Scientist: The target is a 4Fe-4S ferredoxin-type domain-containing protein from Xanthomonadales, possibly just one domain of it: MRVCPDALDPETLFFALVKDDFAAARAARLDACSECNRCVEVCPSHIPLLDWFRWGKSESAERARADEARERFEARNARLARERAERAARRREVASPTALPVQTISHAEVLAAIARGRAKRGQRP

The starting design is a 76-residue minibinder: SNARRIVAGLSLEEAMRALLLELAREFERNPGSKMTFDDHRKELKRFHDQVDSGVLTSAEELVASHDRIAALIRQP

In silico complex, binder last:
Amino acid sequence: MRVCPDALDPETLFFALVKDDFAAARAARLDACSECNRCVEVCPSHIPLLDWFRWGKSESAERARADEARERFEARNARLARERAERAARRREVASPTALPVQTISHAEVLAAIARGRAKRGQRP
Amino acid sequence: SNARRIVAGLSLEEAMRALLLELAREFERNPGSKMTFDDHRKELKRFHDQVDSGVLTSAEELVASHDRIAALIRQP
């Protein structure tokens, strides 16, 4: 509309706000409204838009803050889930038999010890 | 009555949009109304939703709904 200093279409904004359609209101650039009130004074439709636009801007900001808070909450939960998965993967990796621990006695070592003891014993009648 | 003249010859959607604008003007004309802006907004949304969902389907029904809301607006 030519009368709006921010080049907004007041009817488009009004109907978007009546429908509670904030995607449409953002597409029509509601956040650019300076609340100058020129559209009310000179618009042939004489739509009482200032209260509508004030409400719309406040509600849009509130919804954006709620979305941001939800995104932070979800990001934190995703980070904590990754940390749990990483700890679980580390525990699985430590339990993996990629090398023989010093404290683990193999079956072969047990048999060799038995054989040495037998040889010593066999020298005595 | 004025609502009937407004909707004459209009499609259902055109009539709904014209009546929503007229209700907004009526609210402006009645600063002494007991209806708050929030009440007014909710009534207009309900009117829109009733048309969109098919609850209101004729010019006569739109006029009746408009007249009910306008009467609420005019209550001091």
């Amino acid at each position: 509309m030519r009368v709006c200093p921010d080049a907004l279409d007041p009817e488009t904004l009004f109907f978007a706000l009546v429908k509670d359609d904030f995607a449409a209101a953002r597409a029509a650039r509601l956040d650019a409204c300076s609340e100058c009130n020129r559209c009310v004074e000179v618009c042939p439709s004489h739509i009482p838009l200032l209260d509508w636009f004030r409400w719309g801007k406040s509600e849009s900001a509130e919804r954006a803050r709620a979305d941001e808070a939800r995104e932070r909450f979800e990001a934190r939960n995703a980070r904590l889930a990754r940390e749990r998965a990483e700890r679980a993967a580390r525990r699985r990796e430590v339990a993996s038999p990629t090398a023989l621990p010093v404290q683990t006695i193999s079956h072969a070592e047990v048999l060799a010890a038995i054989a040495r003891g037998r040889a010593k014993r066999g020298q005595r009648p | 009555s004025n609502a009937r003249r407004i909707v004459a010859g209009l499609s259902l959607e055109e009539a709904m949009r014209a009546l929503l604008l007229e209700l907004a003007r009526e609210f402006e004309r009645n600063p002494g109304s007991k209806m708050t802006f929030d009440d007014h907004r909710k009534e207009l949304k309900r009117f829109h939703d009733q048309v969109d969902s098919g609850v209101l389907t004729s010019a006569e029904e739109l006029v009746a709904s408009h007249d009910r809301i306008a009467a609420l607006i005019r209550q001091p």

Where do they meet?

Colleague: All structures here are models, and every binding outcome is computed from them rather than measured. The binder's second helix lies against target Phe14, Phe15 and Val18 and the loop from Ser45 to Pro48. Its third helix covers target Asp51, Trp52 and Trp55 and reaches Lys19 and Asp20.

Scientist: What does Ala24Lys/Arg41Phe/His48Trp do to that design?

Colleague: Predicted binding is much weaker, and the variant has no reliable placement. Binder Ala24 sits against target Phe14 and Pro48, Arg41 against Trp52 and Trp55, and His48 against Lys19. A long, charged lysine may suit that nonpolar spot poorly, but any of the swaps could be responsible.

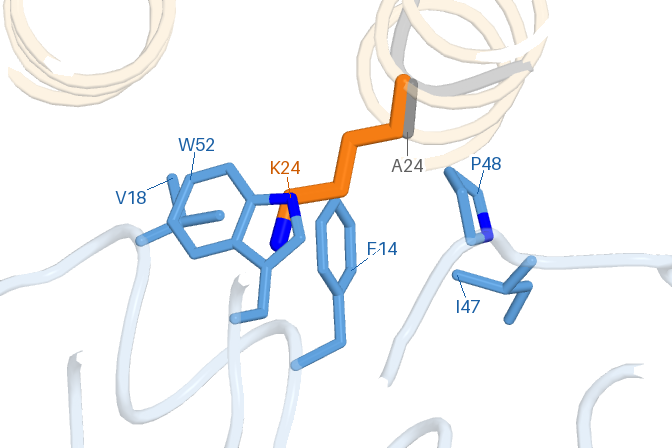
Ala24Lys overlaid on the earlier pose near target Phe14 and Pro48, with the old side chain gray, the new one orange and target residues blue. In every panel, a dashed line is a polar contact in that particular model; only those that persist from model to model count as bonds in the text.

Scientist: And Phe37Leu/Arg41Tyr/Leu44Trp?

Colleague: The calculation strongly disfavors it and leaves its position uncertain. In the starting design, all these binder residues touch target Trp52, with Leu44 also meeting Phe14. Reshaping them together probably spoils the fit around those rings.

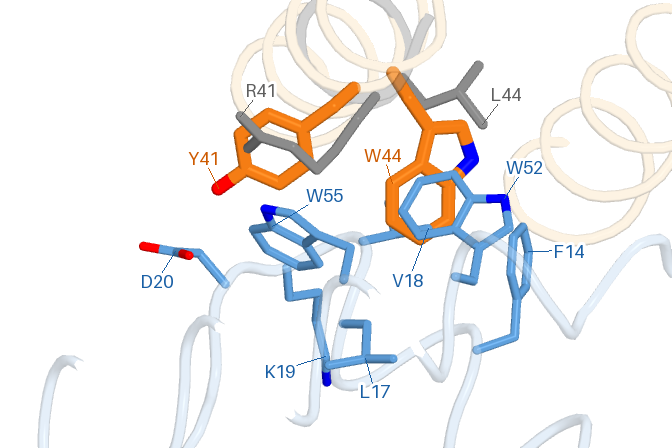
Arg41Tyr and Leu44Trp overlaid on the earlier pose near target Phe14, Trp52 and Trp55.

Scientist: How does Leu21Met/Phe37Leu/Lys45Pro fare?

Colleague: It is a large predicted loss. Binder Met21 trades target Phe14 for Glu11. Leu37 keeps target Asp51 but loses Trp52 and Trp55, suggesting that the phenylalanine ring supplies useful reach. Pro45 touches target Val18 instead of Asp20, and proline may also distort the helix, since it lacks a backbone amide hydrogen.

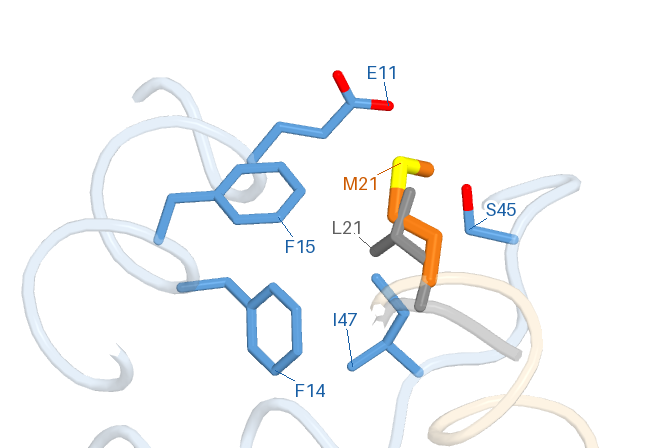
Leu21Met beside target Glu11, Phe14, Phe15 and Ile47.

Scientist: What about Leu20Glu/Phe37Tyr/Lys45Asn?

Colleague: It ranks far lower, with no trustworthy binding geometry. Binder Leu20 normally nestles among target Phe14, Phe15 and Val18, where burying a carboxylate would probably be costly. The variant also adds a hydroxyl to the ring at 37 and removes the positive charge near target Asp20, so the cause stays open.

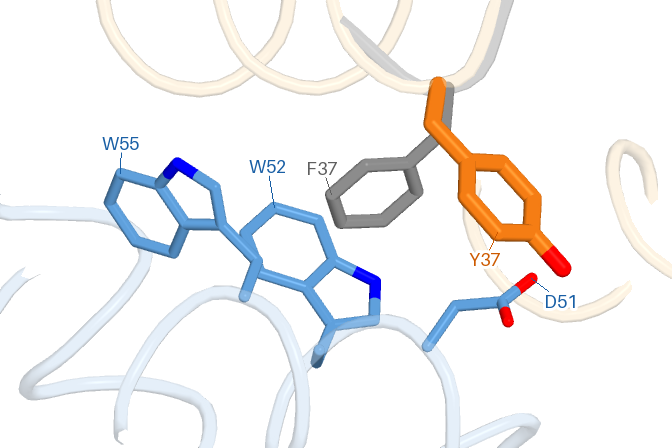
Phe37Tyr overlaid on the earlier pose near target Asp51, Trp52 and Trp55.

Scientist: What happens with Arg17Glu/Leu21Arg/Lys45Arg?

Colleague: Predicted binding is stronger, and this becomes the running best. Binder Arg21 gives up leucine's contact with target Phe14, keeps Phe15 and Ile47, and forms a salt bridge with Glu11. Arg45 makes a salt bridge with target Asp20, which lysine only touched, and also reaches Lys19. Glu17 rests on target Phe15 as arginine did, while Ala24 loses Pro48. The charge pairs are a plausible explanation: arginine can lay its stem along nonpolar surface and offer its tip to an acid.

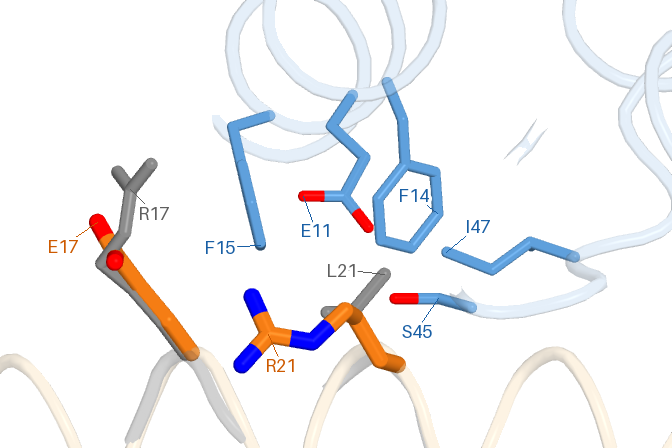
Leu21Arg and Arg17Glu near target Glu11, Phe15 and Ile47.

Scientist: From there, what does Arg25Tyr/Arg41Gln/Arg45Val do?

Colleague: The modelled interface deteriorates sharply. Binder Val45 touches target Val18 in place of Lys19 and Asp20, so that salt bridge is gone. Tyr25 lies against target His46, without arginine's hydrogen bond to the Ser45 backbone, while Gln41 retains Trp52 and Trp55. Binder Ala24 picks up target Ile47, but Leu20 and Leu44 lose Phe14. The missing polar contacts may contribute.

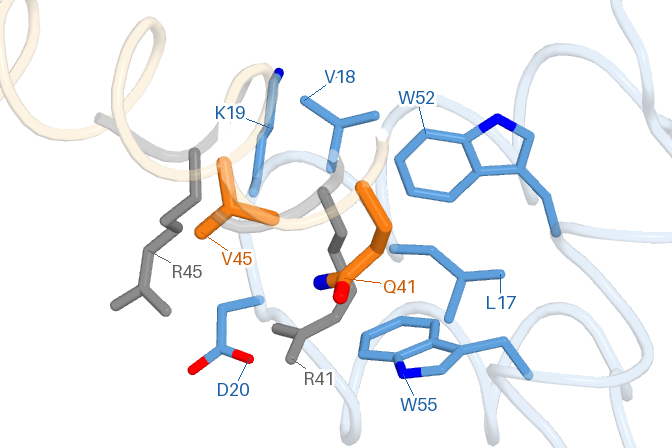
Arg45Val and Arg41Gln near target Val18, Asp20, Trp52 and Trp55.

Scientist: And Glu17Lys/Arg45Lys/Asp67Asn?

Colleague: It ranks lower than the running best. Binder Lys17 still touches target Phe15, and position 67 makes no lasting contact either way. Lys45 stays beside target Asp20 but loses the salt bridge and the Lys19 contact, so equal charge need not give equal geometry. Binder Leu20 and Leu44 again lose target Phe14.

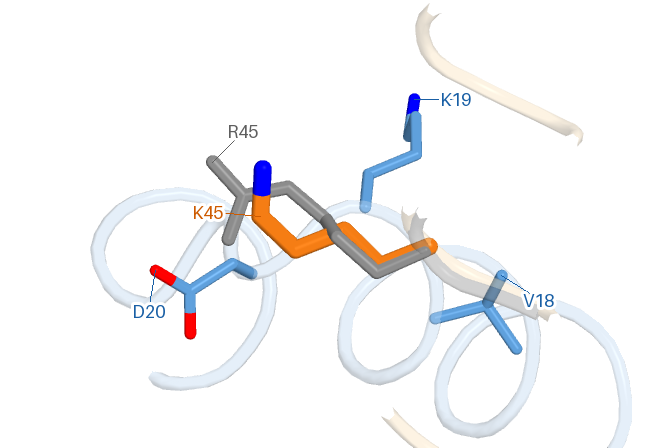
Arg45Lys beside target Val18, Lys19 and Asp20.

Scientist: How about Thr36Ser/Arg45Lys/Val55Lys?

Colleague: That is a predicted loss. Binder positions 36 and 55 lie in loops and have no persistent contact with the target. Lys45 gives up the same interactions as before, and both leucines slip off target Phe14. This points toward position 45, though the loop swaps could act indirectly.

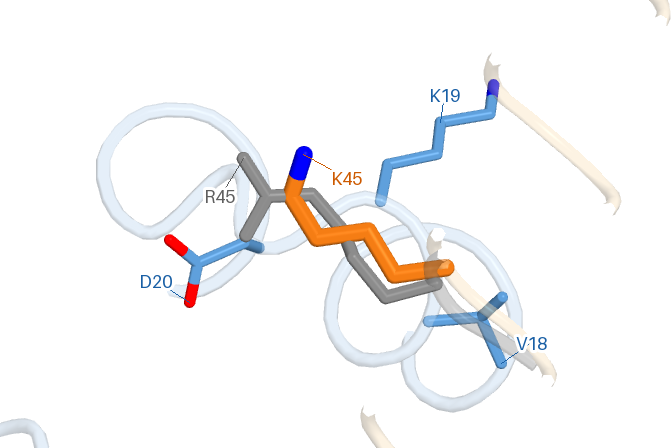
Arg45Lys with target Lys19 and Asp20.

Scientist: What of His40Phe/Arg45Lys/Ser58Thr?

Colleague: Predicted binding is weaker. Binder Phe40 meets target Trp52 just as histidine does, and loop position 58 stays out of the interface. Lys45 again lacks the salt bridge and target Lys19. Both leucines lose target Phe14, although Leu44 gains Val18. The recurring pattern suggests that arginine serves better at 45 in this design.

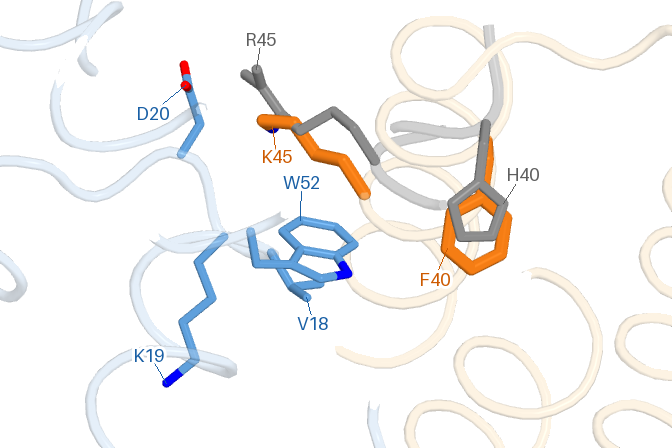
Arg45Lys and His40Phe near target Lys19, Asp20 and Trp52.

Scientist: Where does Leu20His/Arg21Ala/Ala24Leu land?

Colleague: It ranks far below the running best. Binder Ala21 only grazes target Ile47, losing Phe15 and the Glu11 salt bridge. His20 keeps leucine's neighbors but brings polar atoms among them. Leu24 extends from target Phe14 to Ile47, Pro48 and Trp52, while Leu44 loses Phe14. The broader contact at 24 does not make up for the rest, and might itself crowd the site.

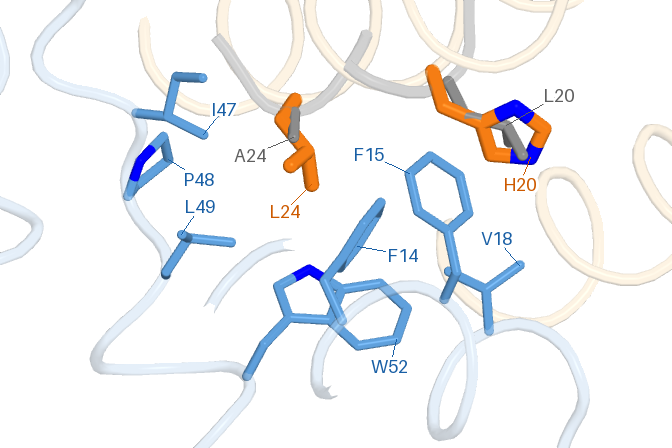
Ala24Leu and Leu20His among target Phe14, Phe15, Val18, Ile47 and Trp52.

Scientist: And Leu20Gln/Glu28Met/Arg41Gly?

Colleague: The predicted loss is large, and the model cannot place the binder with confidence. Gln20 would put an amide into the target's nonpolar patch, Gly41 removes the side chain covering target Trp52 and Trp55, and Met28 replaces the glutamate beside Pro48. Lost hydrophobic packing is a reasonable guess.

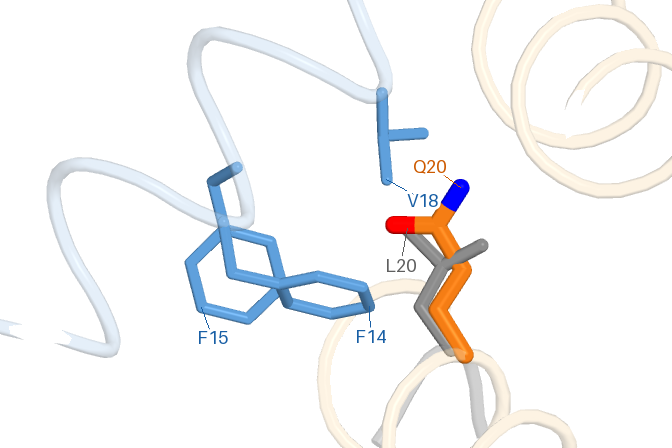
Leu20Gln overlaid on the earlier pose near target Phe14, Phe15 and Val18.

Scientist: What comes of Glu13Ser/Arg25Gly/Asp52Glu?

Colleague: The calculation favors it, making it the new running best. Binder Gly25 drops the hydrogen bond to the target Ser45 backbone and just brushes Ser45 and His46. Positions 13 and 52 make no steady contact. Binder Ala24 gains target Ile47, Glu28 comes close to the like-charged Asp51, and Leu20 and Leu44 lose Phe14. These contacts do not readily explain the gain, but they suggest that neither the hydrogen bond nor the leucines' contact with Phe14 is essential.

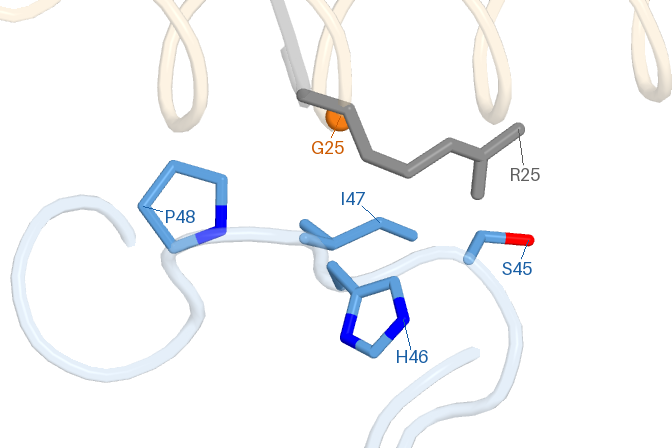
Arg25Gly beside target Ser45, His46, Ile47 and Pro48.

Scientist: On that design, how does Glu17Asp/Arg21Glu/Arg41Trp do?

Colleague: The modelled interface deteriorates badly. Binder Glu21 faces target Glu11 with the same charge and loses Phe15, though it keeps Ile47 and hydrogen-bonds to Ser45. Asp17 gains a salt bridge with target Lys19, Trp41 adds Asp20, and Leu44 adds Val18. Meanwhile binder Leu20 loses target Phe15, and Arg45 loses Lys19. Repulsion at 21 plausibly outweighs the new contacts.

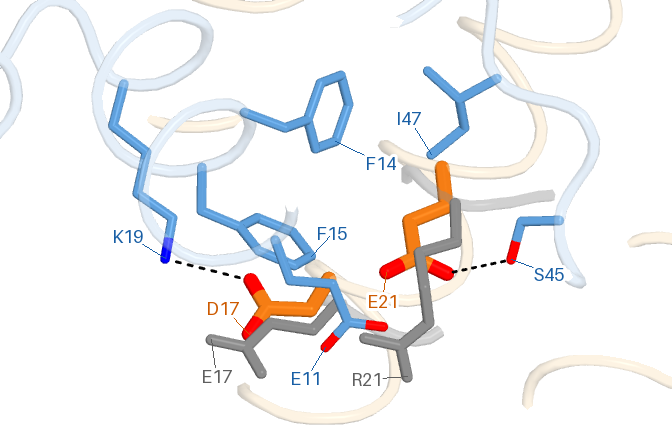
Arg21Glu and Glu17Asp near target Glu11, Phe15, Lys19 and Ser45.

Scientist: What about Glu28Thr/Lys34Ser/Asp39Glu?

Colleague: It is a predicted gain and takes over as the running best. Binder Glu28 touches target Pro48 and sits near acidic Asp51. Thr28 instead lies against target His46 and hydrogen-bonds to its backbone, and Arg21 adds contact with Ser45. Positions 34 and 39 stay off the interface. Exchanging repulsion for a hydrogen bond probably helps, although no variant tests threonine alone.

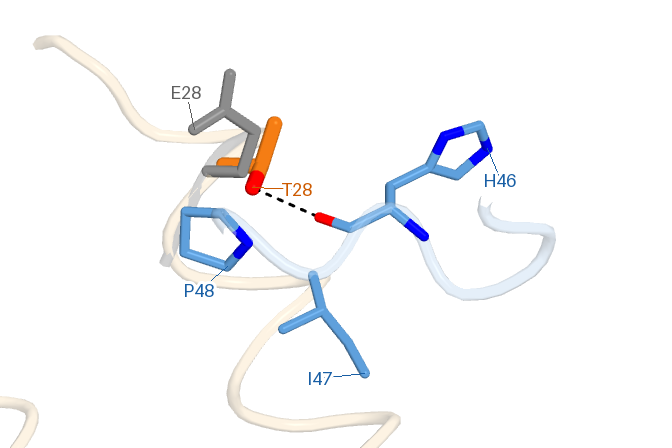
Glu28Thr beside target His46, Ile47 and Pro48.

Scientist: And then Thr28Val/Arg29Met/Arg45Tyr?

Colleague: Predicted binding is far weaker. Valine resembles threonine but has no hydroxyl, and binder Val28 touches target Pro48 with no bond to His46. Met29 loses arginine's faint contact with target His46. Tyr45 still covers target Lys19 and Asp20 but cannot form a salt bridge. Either missing polar interaction could matter.

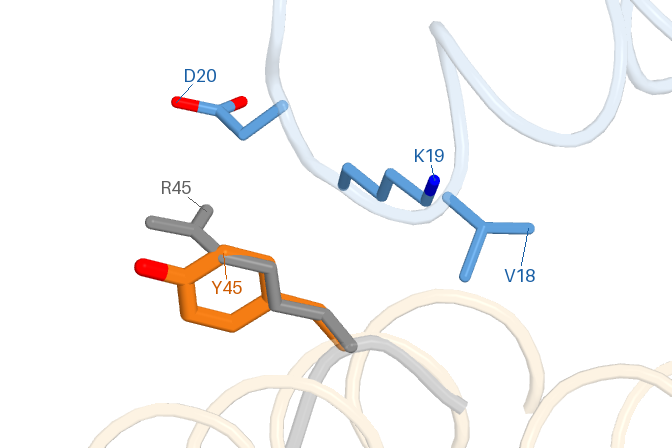
Arg45Tyr beside target Val18, Lys19 and Asp20.

Scientist: How does Asp38Glu/Arg45Lys/His48Tyr compare?

Colleague: It ranks about level, and the running best stays. Binder Glu38 skims target Trp55 as aspartate does, and Tyr48 keeps histidine's contact with Lys19. Lys45 loses the salt bridge but this time holds both target Lys19 and Asp20. That retained contact or the accompanying swaps may compensate, so the bridge appears dispensable in some settings.

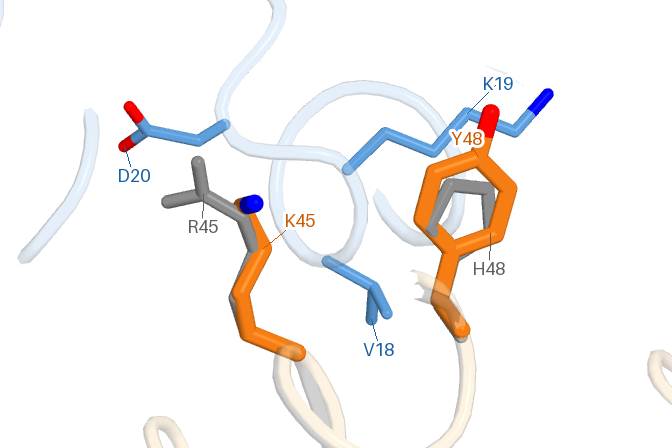
Arg45Lys and His48Tyr near target Lys19 and Asp20.

Scientist: Which design is best overall?

Colleague: The one combining Arg17Glu/Leu21Arg/Lys45Arg, Glu13Ser/Arg25Gly/Asp52Glu and Glu28Thr/Lys34Ser/Asp39Glu. It ranks far higher than the start, and its interface is predicted with confidence.

Its sequence is: SNARRIVAGLSLSEAMEALLRELAGEFTRNPGSSMTFDEHRKELRRFHDQVESGVLTSAEELVASHDRIAALIRQP

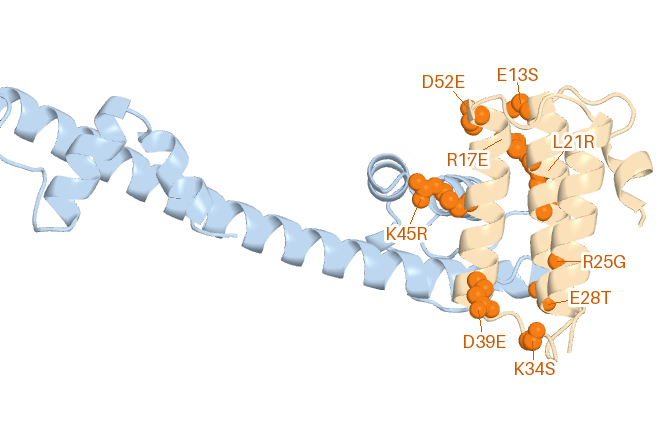
The final complex, with the target pale blue, the binder pale orange and side chains that differ from the start as orange spheres.

Scientist: So what does this target want from a binder?

Colleague: The predictions favor a nonpolar center with matched polar groups around it. In the center, binder Leu20 meets target Phe15 and Val18, small Ala24 fits against Phe14 and Ile47, and Leu44 touches Phe14 and Trp52 in the final model. The ring of binder Phe37 and the long side chain of Arg41 cover target Trp52 and Trp55.

Around that, they favor arginine at binder 21, pairing with target Glu11, and at 45, pairing with Asp20, although lysine passes there in one combination. At 28 they favor a small, neutral hydrogen-bond partner for the target His46 backbone. Binder Glu17 and His48 rest on target Phe15 and Lys19 respectively, and glycine is accepted at 25.

They disfavor variants with polar residues at 20, larger ones at 24, alanine or an acid at 21, uncharged residues at 45, or replacements at 37 and 41. Because the swaps always come in groups, each preference is an inference, and real binding remains untested.